At the heart of this site is a glutamate on a target helix, with more acidic residues close by in sequence. A lysine from the binder meets it in a salt bridge, while greasy side chains settle around the loop that follows. The target is a bacterial acetyltransferase of the GNAT family, a group of enzymes that transfer acetyl groups from acetyl-CoA.

Nothing described here has been made or tested in a laboratory: structures and binding effects alike are computer predictions.

Target sequence: MIRKAVLDDIDLIEDTYNEHFKYEIEHEAYTVFKKGVYPTRADAERAINLKTMFVYEENRSIGGSIIIDKVQPTEYADIPWKGNFSKDEVMVIHLLMVRPSMSGKGIATLLIGYAVELAKTYNCKTLRLDTGSQNIPAVSLYKKNGFEIVASAPKKVGDVIAHKNHLYLERVL

Starting binder, a 64-residue minibinder: GGIITMKTIQKEMREFAKKHEPKEKLAEYKKIEDLYYKVKLDAFNDDPNQKDMKKLLRLIKEFQ

Predicted complex (target, then binder):
């Protein structure tokens, strides 16, 4: 089911990224993700080594992954979040990815639910994330899972991807 | 001339990716991919670039 990722998962996690990039070329693209730039195998390895990546496993395959940690991107400091929570009270969702061939099985909802329970275990008071405003499926998914849009603002993904229209979402626990 | 839309770009990229593989003409394939991602990002920024879209479609045709 859902568990912490280990280094032995890296090839299967990279396969989910490759399937995503192929899917966005072959179907409608919703993300600002760029093949070779983000997400990459190295991004996954870093999160696994930090013990912040979690996977949905089914039949020795990985159907999706998520990064869950207390690291707020620097621009979060300028966002009008719903409450004044200390750094230790905030959990952040990064890089939620579901293998397109396993879509429609509720995997993303399960991974978000895991993040909520993990946040409660760490005594967090809120969950935060951001996604492109054009990523209507992701926005709809997060709203169905109790997140609210708190701002629209620009975003950089690393130093190499710039997007004018990101939505910042929060679920107070 | 008509306005090129992301719908047209996506359709042509889909057909291109189904018909071709990078190993056929690696440099040309990478040039098409890189331009596609630039075109996509510009469109998501509400600033679609018609010159780049036209160039992308031309490169796809010339790949044969």
């Amino acid at each position: 089911m859902i568990r912490k990722a280990v280094l032995d998962d890296i090839d299967l996690i990279e396969d989910t990224y490759n399937e995503h990039f192929k899917y966005e070329i072959e179907h409608e693209a919703y993300t600002v993700f760029k093949k070779g730039v983000y997400p990459t195998r190295a991004d996954a390895e870093r999160a696994i080594n930090l013990k912040t990546m979690f996977v949905y496993e089914e039949n020795r395959s990985i159907g999706g992954s998520i990064i869950i940690d207390k690291v707020q991107p620097t621009e979060y400091a300028d966002i009008p979040w719903k409450g004044n929570f200390s750094k230790d009270e905030v959990m952040v969702i990064h890089l939620l990815m579901v293998r397109p061939s396993m879509s429609g099985k509720g995997i993303a909802t399960l991974l978000i639910g895991y993040a909520v329970e993990l946040a409660k275990t760490y005594n967090c008071k809120t969950l935060r994330l951001d996604t492109g405003s054009q990523n209507i499926p992701a926005v709809s998914l997060y709203k169905k899972n109790g997140f609210e849009i708190v701002a629209s603002a620009p975003k950089k993904v690393g130093d190499v991807i710039a997007h004018k229209n990101h939505l910042y979402l929060e679920r107070v626990l | 001339g008509g306005i090129i839309t992301m719908k047209t770009i996506q359709k042509e990229m889909r057909e291109f990716a189904k018909k071709h593989e990078p190993k056929e003409k690696l440099a040309e394939y990478k040039k098409i991919e890189d331009l596609y991602y630039k075109v996509k990002l510009d469109a998501f920024n509400d600033d679609p670039n018609q010159k780049d879209m036209k160039k992308l479609l031309r490169l796809i045709k010339e790949f044969q």

That glutamate is the target's Glu24. In the starting model, the binder's Lys40 pairs with it, and two binder helices cover the target's 21-35 stretch and reach the strand at 161-163. Each variant below is compared with the best design so far, called the template.

### M13E

What happens when Met13, on the binder's helix 1, becomes a glutamate?

The M13E variant ranks far worse, so the starting design remains the template. Met13 packs against the target's Ile25, an apolar contact. The model gives no reliable placement for Glu13, so its new contacts are unknown. A likely reason for the drop is that a negative charge suits neither Ile25 nor the acidic residues flanking it, Glu24 and Glu26.

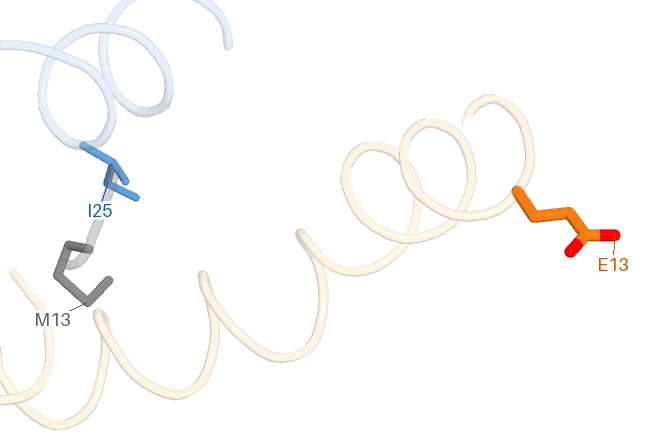
M13E laid onto the earlier design's pose, with the old side chain in gray, the new one in orange and the target's Ile25 in blue. Here and below, any dashes link polar atoms that lie close in one sampled model; the description keeps to bonds found in a majority of the models.

### R14Y

One position along helix 1, can a tyrosine stand in for Arg14?

This edit is expected to reduce affinity by a large margin, and the template is unchanged. Arg14 lies against the target's Glu26, where its positive charge faces a negative one. Tyrosine keeps bulk but gives up that charge, which may be part of the cost. With no trustworthy pose for the variant, the size of the drop stays unexplained.

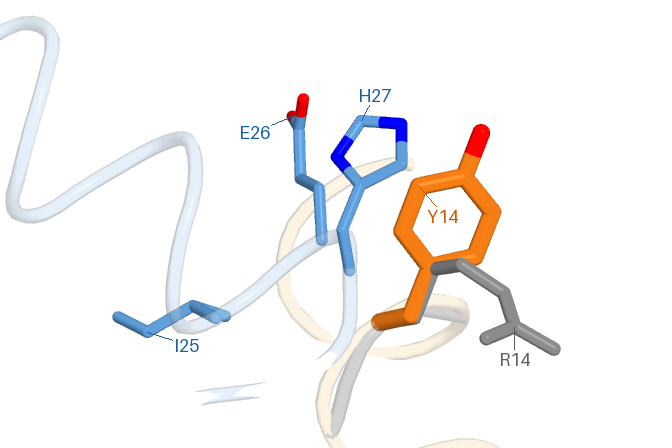
R14Y laid onto the earlier design's pose, near the target's Ile25, Glu26 and His27.

### Q10N/R14A

What if two helix 1 side chains are shortened together, Gln10 to asparagine and Arg14 to alanine?

Far worse again, and the template stays put. Before the edits, the side chain of Gln10 hydrogen-bonds to the target backbone at Glu24, Ile25 and His27, and Arg14 packs on Glu26. Both replacements are smaller, so they may fall short of these partners, but the variant's pose is too uncertain to check. Nor can the loss be divided between the two edits.

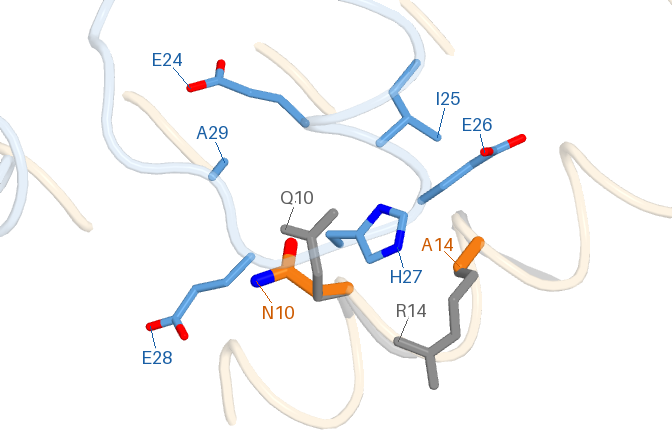
Q10N/R14A laid onto the earlier design's pose, with the target's Glu24 through Ala29.

### L41K

Leu41 sits on the binder's helix 2. Would a lysine serve there?

The variant ranks far worse and is not carried forward. Leu41 packs on the target's Val32 and Ile161, both apolar. Placing a charge against them is probably unfavorable, although the prediction offers no dependable view of where Lys41 ends up.

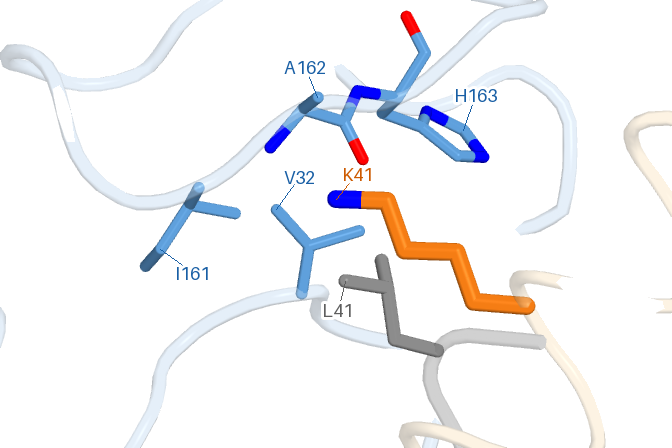
L41K laid onto the earlier design's pose, beside the target's Val32, Ile161, Ala162 and His163.

### K25N/A43I

Next come two edits at once: Lys25, in the loop between the helices, to asparagine, and Ala43, on helix 2, to isoleucine. Do they matter?

Very much, by prediction: the pair is expected to enhance affinity strongly, and it becomes the new template. Yet neither position has a steady contact with the target, before or after. The contacts therefore don't explain the gain. It may arise within the binder itself, but that is a guess, and the two edits were not separated.

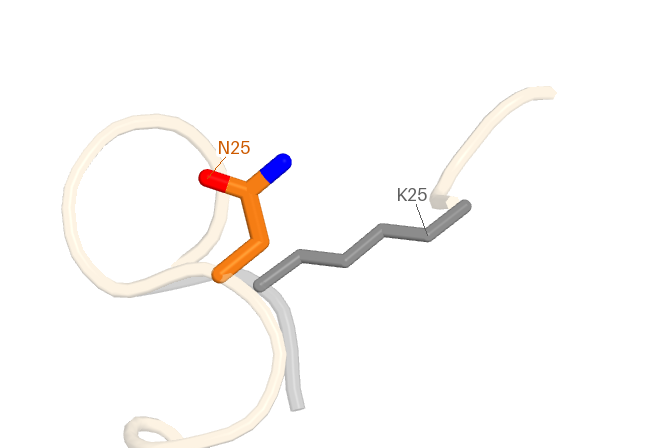
K25N in the binder's loop, with no target residue close enough to be drawn.

### Q10E/F44H

How does the new template take a glutamate at Gln10 together with a histidine at Phe44 on helix 2?

Badly: the variant ranks far worse, and the template holds. Gln10's side-chain hydrogen bonds to the backbone of the target's Glu24 and Ile25 give way to one from Glu10 to the backbone of Ala29. His44 still packs on Tyr30, Thr31, Val32 and Gln134, and adds side-chain hydrogen bonds to Gln134 and the backbone of Ala29. Elsewhere, Met13 loses its packing on Ile25, and Tyr36 its hydrogen bond to the backbone of Glu24. The added negative charge near target glutamates and the more polar ring could each contribute; the pair cannot say which matters more.

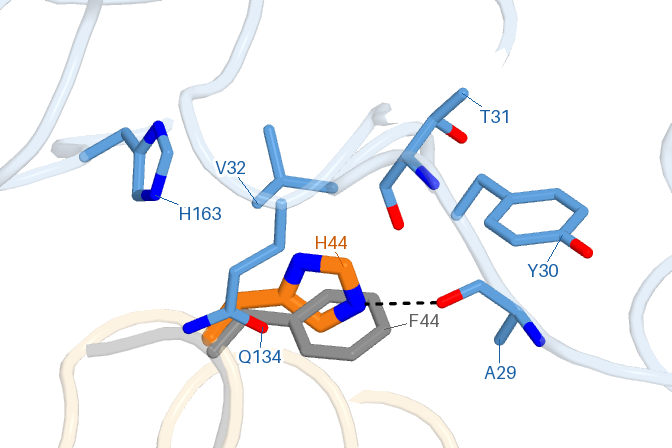
F44H among the target's Ala29, Tyr30, Thr31, Val32, Gln134 and His163.

### K18R/K40Y

Can Lys18 become arginine on helix 1 while Lys40 becomes tyrosine on helix 2?

This pair is expected to reduce affinity greatly, so it is dropped. Arg18 actually gains contact, packing on the target's Glu26 and hydrogen-bonding to its backbone, where Lys18 only grazed it. Tyr40, however, is left packing on Ala29, without Lys40's salt bridge to Glu24 or its hydrogen bonds to the backbone of Thr31 and Phe33. Gln10's bonds to the backbone of Glu24 and Ile25 vanish too, as does the one from Phe44's backbone to His163. The missing positive charge opposite Glu24 is a plausible cause, though the edits came together.

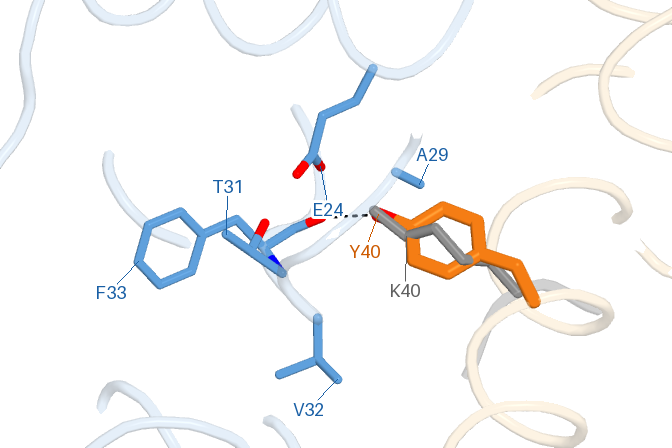
K40Y near the target's Glu24, Ala29, Thr31, Val32 and Phe33.

### D46G

Asp46 lies in the loop after helix 2. Does removing its side chain, by changing it to glycine, make a difference?

Almost none: the variant ranks level with the template, which is kept. Asp46 has only a marginal contact with the target's Asn165, and Gly46 has no steady one. So little is lost that an even result is unsurprising.

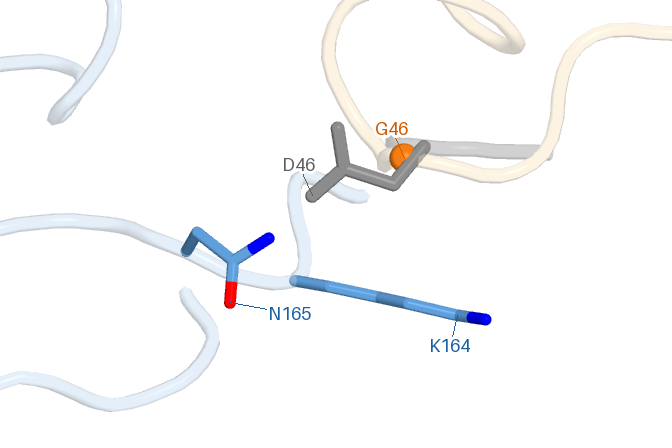
D46G beside the target's Lys164 and Asn165.

### K18Y/Y37M

What if Lys18 turns into tyrosine and Tyr37, on helix 2, into methionine?

The result ranks far worse, and the template survives. Tyr37 packs on the target's Lys34 and Lys35, whereas Lys18 merely skims Glu26. Methionine is not aromatic, so it may make a poorer partner for the lysines. The variant has no well-defined pose to test that idea, and the two edits cannot be told apart.

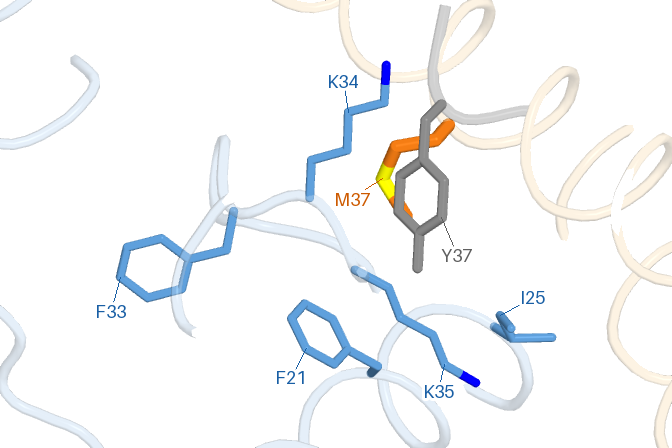
Y37M near the target's Phe21, Ile25, Phe33, Lys34 and Lys35.

### R14Y/E33I

Here R14Y returns on the current template, joined by isoleucine in place of Glu33 on helix 2. Does the combination fare differently from R14Y in the starting design?

It does, ranking about even with the template, though that isn't enough to replace it. Tyr14 still packs on the target's Glu26 but lacks Arg14's hydrogen bond to its backbone. Ile33 gives up a salt bridge with Lys35 for a faint touch on Ile25. Tyr37 stops packing on Lys35, and Gln10 trades its bond to the backbone of Ile25 for one to Ala29. Against these losses, Ala17 now packs on Glu26 and Lys40 on Ala29. Gains and losses may roughly cancel; whether E33I or the changed background rescues R14Y is unresolved.

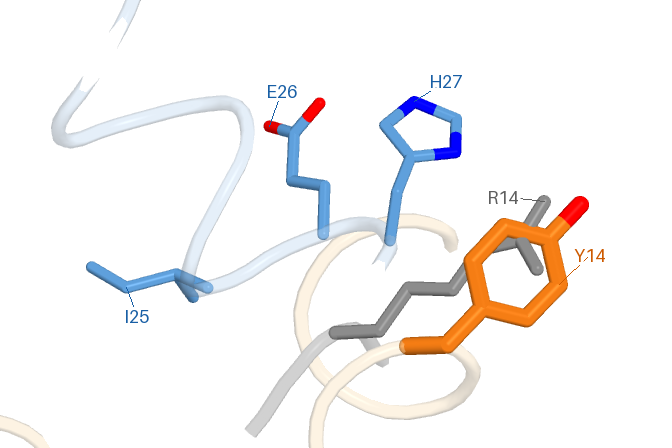
R14Y, from the R14Y/E33I pair, beside the target's Ile25, Glu26 and His27.

### Y36W

Tyr36 faces the target from helix 2. What does a tryptophan do in its place?

Y36W ranks better and becomes the template. Tyr36 packs on the target's Ile25 and hydrogen-bonds to the backbone of Glu24. Trp36 gives up that bond but packs on both Ile25 and Ala29. Around it, Gln10 gains packing on Glu28 and a hydrogen bond to the backbone of Ala29, and Lys40 also packs on Ala29. The larger aromatic surface probably more than repays the lost bond.

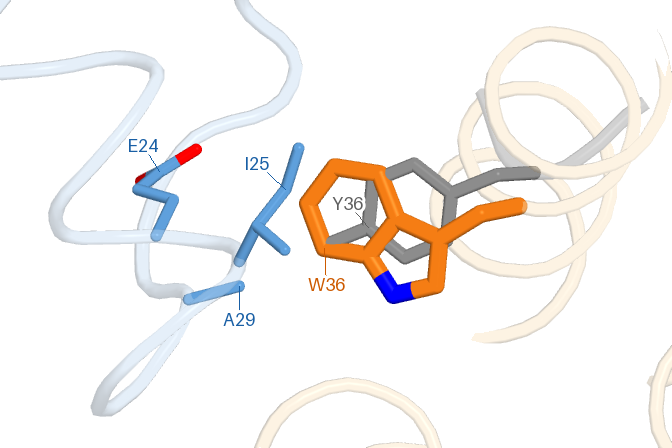
Y36W near the target's Glu24, Ile25 and Ala29.

### L41Y

Back at Leu41, would a tyrosine be tolerated?

Yes, in that the variant ranks about the same, but the template is retained. Tyr41 stays on the target's Ile161, leaves Val32, and picks up both packing on Ala162 and a side-chain hydrogen bond to its backbone. An uncharged aromatic ring can still cover apolar surface, which may be why the exchange comes out even.

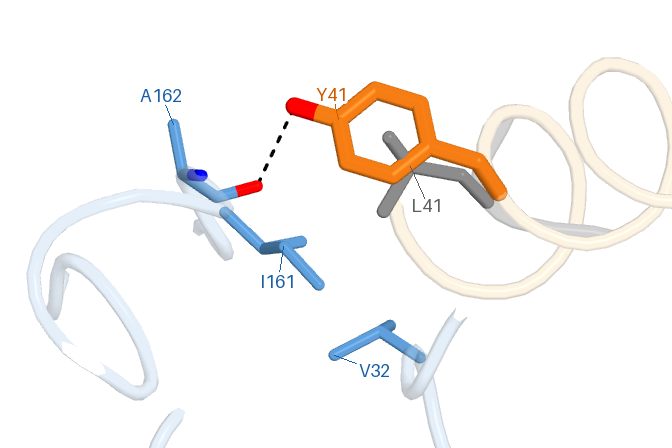
L41Y with the target's Val32, Ile161 and Ala162.

### P22S

Pro22 sits in the loop between the helices, away from the target. Does changing it to serine have any effect?

This edit is expected to enhance affinity, and the serine is carried forward in a new template. Neither Pro22 nor Ser22 has a steady contact with the target. Nearby, though, the binder's Lys18 now packs on the target's Glu26, and the binder's Glu21 forms a salt bridge with the target's Lys22. Serine lacks proline's rigid ring, so the loop may adjust more easily; this is an inference from the neighbors' new contacts.

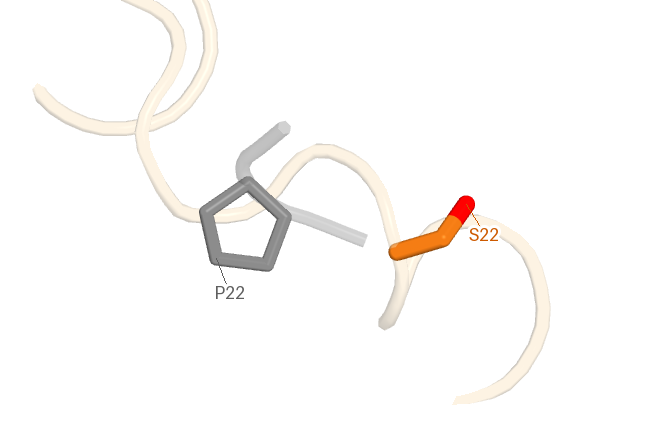
P22S, with the old binder laid onto the new pose and no target residue close enough to be drawn.

### F44L

Is an aromatic ring needed at Phe44, or will leucine do?

Leucine ranks worse, so Phe44 stays in the template. Leu44 keeps its packing on the target's Tyr30, Thr31, Val32 and Gln134 but loses Ala29. Its backbone still hydrogen-bonds to His163 and now to Gln134 as well, while Gln10 newly packs on His27. These additions don't make up the difference, perhaps because leucine is smaller and has no aromatic ring.

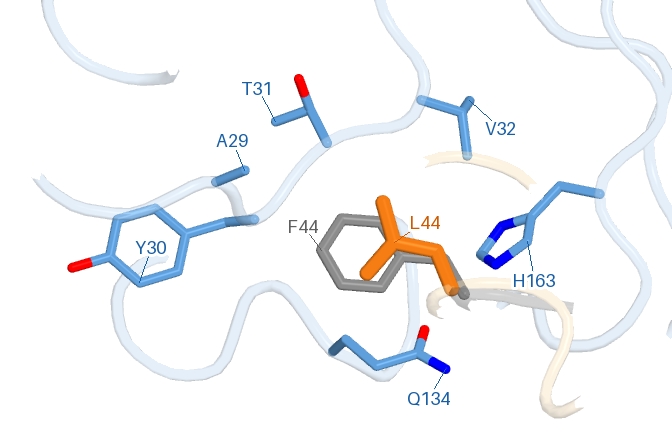
F44L among the target's Ala29, Tyr30, Thr31, Val32, Gln134 and His163.

### K40W

What becomes of Lys40's position when it holds a tryptophan?

The variant is expected to reduce affinity, and the template is unchanged. Lys40 combines a salt bridge to the target's Glu24, hydrogen bonds to the backbone of Thr31 and Phe33, and packing on Ala29 and Val32. Trp40 retains only the packing on Ala29. Trp36 does gain contact with Glu24, but Gln10 loses its hydrogen bonds to the backbone of Glu24, Ile25 and Ala29. Tryptophan has no positive charge to offer Glu24, the likeliest source of the loss.

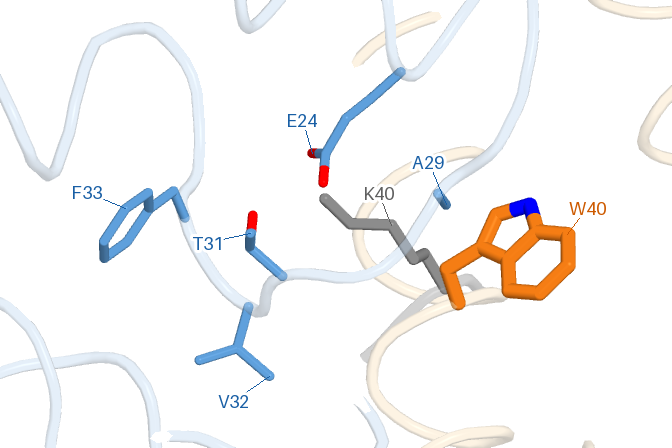
K40W near the target's Glu24, Ala29, Thr31, Val32 and Phe33.

### R14L

And if Arg14 becomes a leucine, with nothing else altered?

R14L ranks worse and is set aside. In the current template, Arg14 packs on the target's Glu26 and hydrogen-bonds to the backbone of Glu26 and His27. Leu14 keeps the packing alone. An apolar side chain can neither form those bonds nor answer Glu26's charge, which fits the decline.

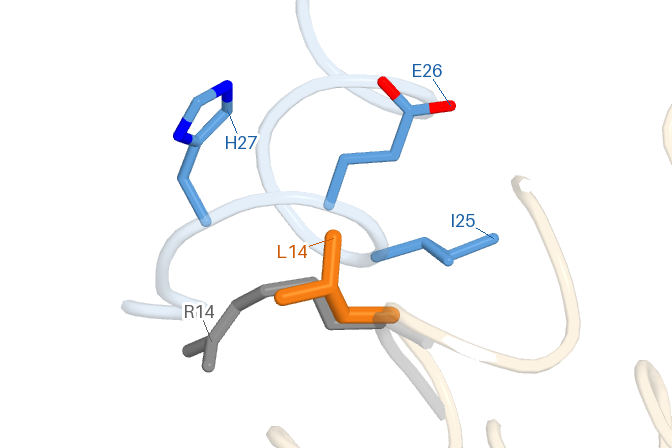
R14L beside the target's Ile25, Glu26 and His27.

### N45F

Asn45 lies near the end of helix 2. Could a phenylalanine improve on it?

The prediction says no: N45F ranks far worse, leaving the template as it was. Asn45's side chain hydrogen-bonds to the backbone of the target's Ala162 and Lys164. Phe45 swaps those bonds for packing on Val32, Ala162 and His163. Meanwhile Leu41 comes off Ile161, Phe44's backbone loses His163, and Asp46 loses its hydrogen bond to Asn165. Phenylalanine is bulky and cannot make side-chain hydrogen bonds of this kind, so it probably disturbs its neighbors as well as losing its own bonds.

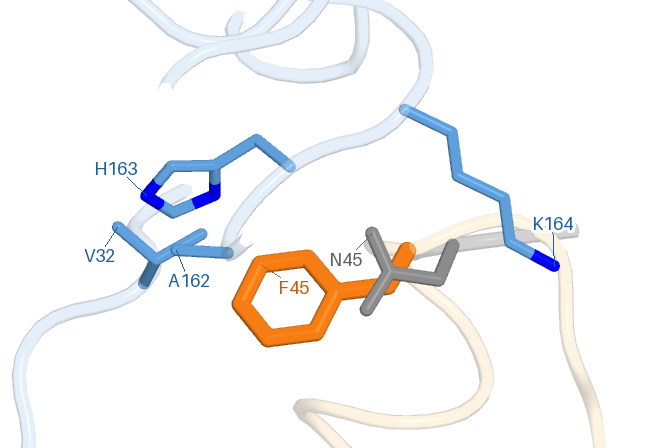
N45F with the target's Val32, Ala162, His163 and Lys164.

### The final design

The best design overall carries K25N/A43I, Y36W and P22S, and is predicted to bind far better than the starting one.

Final binder: GGIITMKTIQKEMREFAKKHESKENLAEYKKIEDLWYKVKLDIFNDDPNQKDMKKLLRLIKEFQ

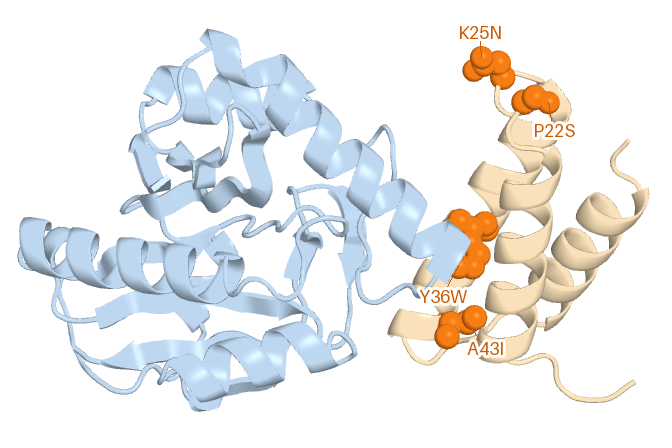
The whole final complex, with the target in pale blue, the binder in pale orange, and the side chains that differ from the start as orange spheres.

### What this target wants from a binder

The predictions favor a lysine at 40, where it can pair with the target's Glu24 and reach the loop backbone. Tryptophan there ranks worse, and tyrosine fails in a pair. Nearby, Arg14 suits Glu26: leucine is worse, while tyrosine does badly alone in the starting design but breaks even later alongside E33I.

Around this charged center, the binder needs apolar and aromatic cover. Tryptophan is favored over tyrosine at 36, against Ile25 and Ala29, and phenylalanine over leucine at 44. Position 41 accepts leucine or tyrosine, but not lysine. Methionine at 13 is preferred to glutamate.

Polar side chains matter where they meet the target's backbone. Asn45 does so beside the 161-163 strand, and phenylalanine is a poor substitute. Gln10 appears to play a similar role on helix 1, and Tyr37 seems to suit Lys34 and Lys35, but both were changed only in pairs, so their own importance is less certain. Asp46 looks dispensable.

What to avoid is a charge placed against apolar surface, or a greasy residue that displaces hydrogen bonds. Positions away from the target deserve attention too: P22S and the K25N/A43I pair are both predicted to help without touching it, the latter for reasons the contacts do not reveal.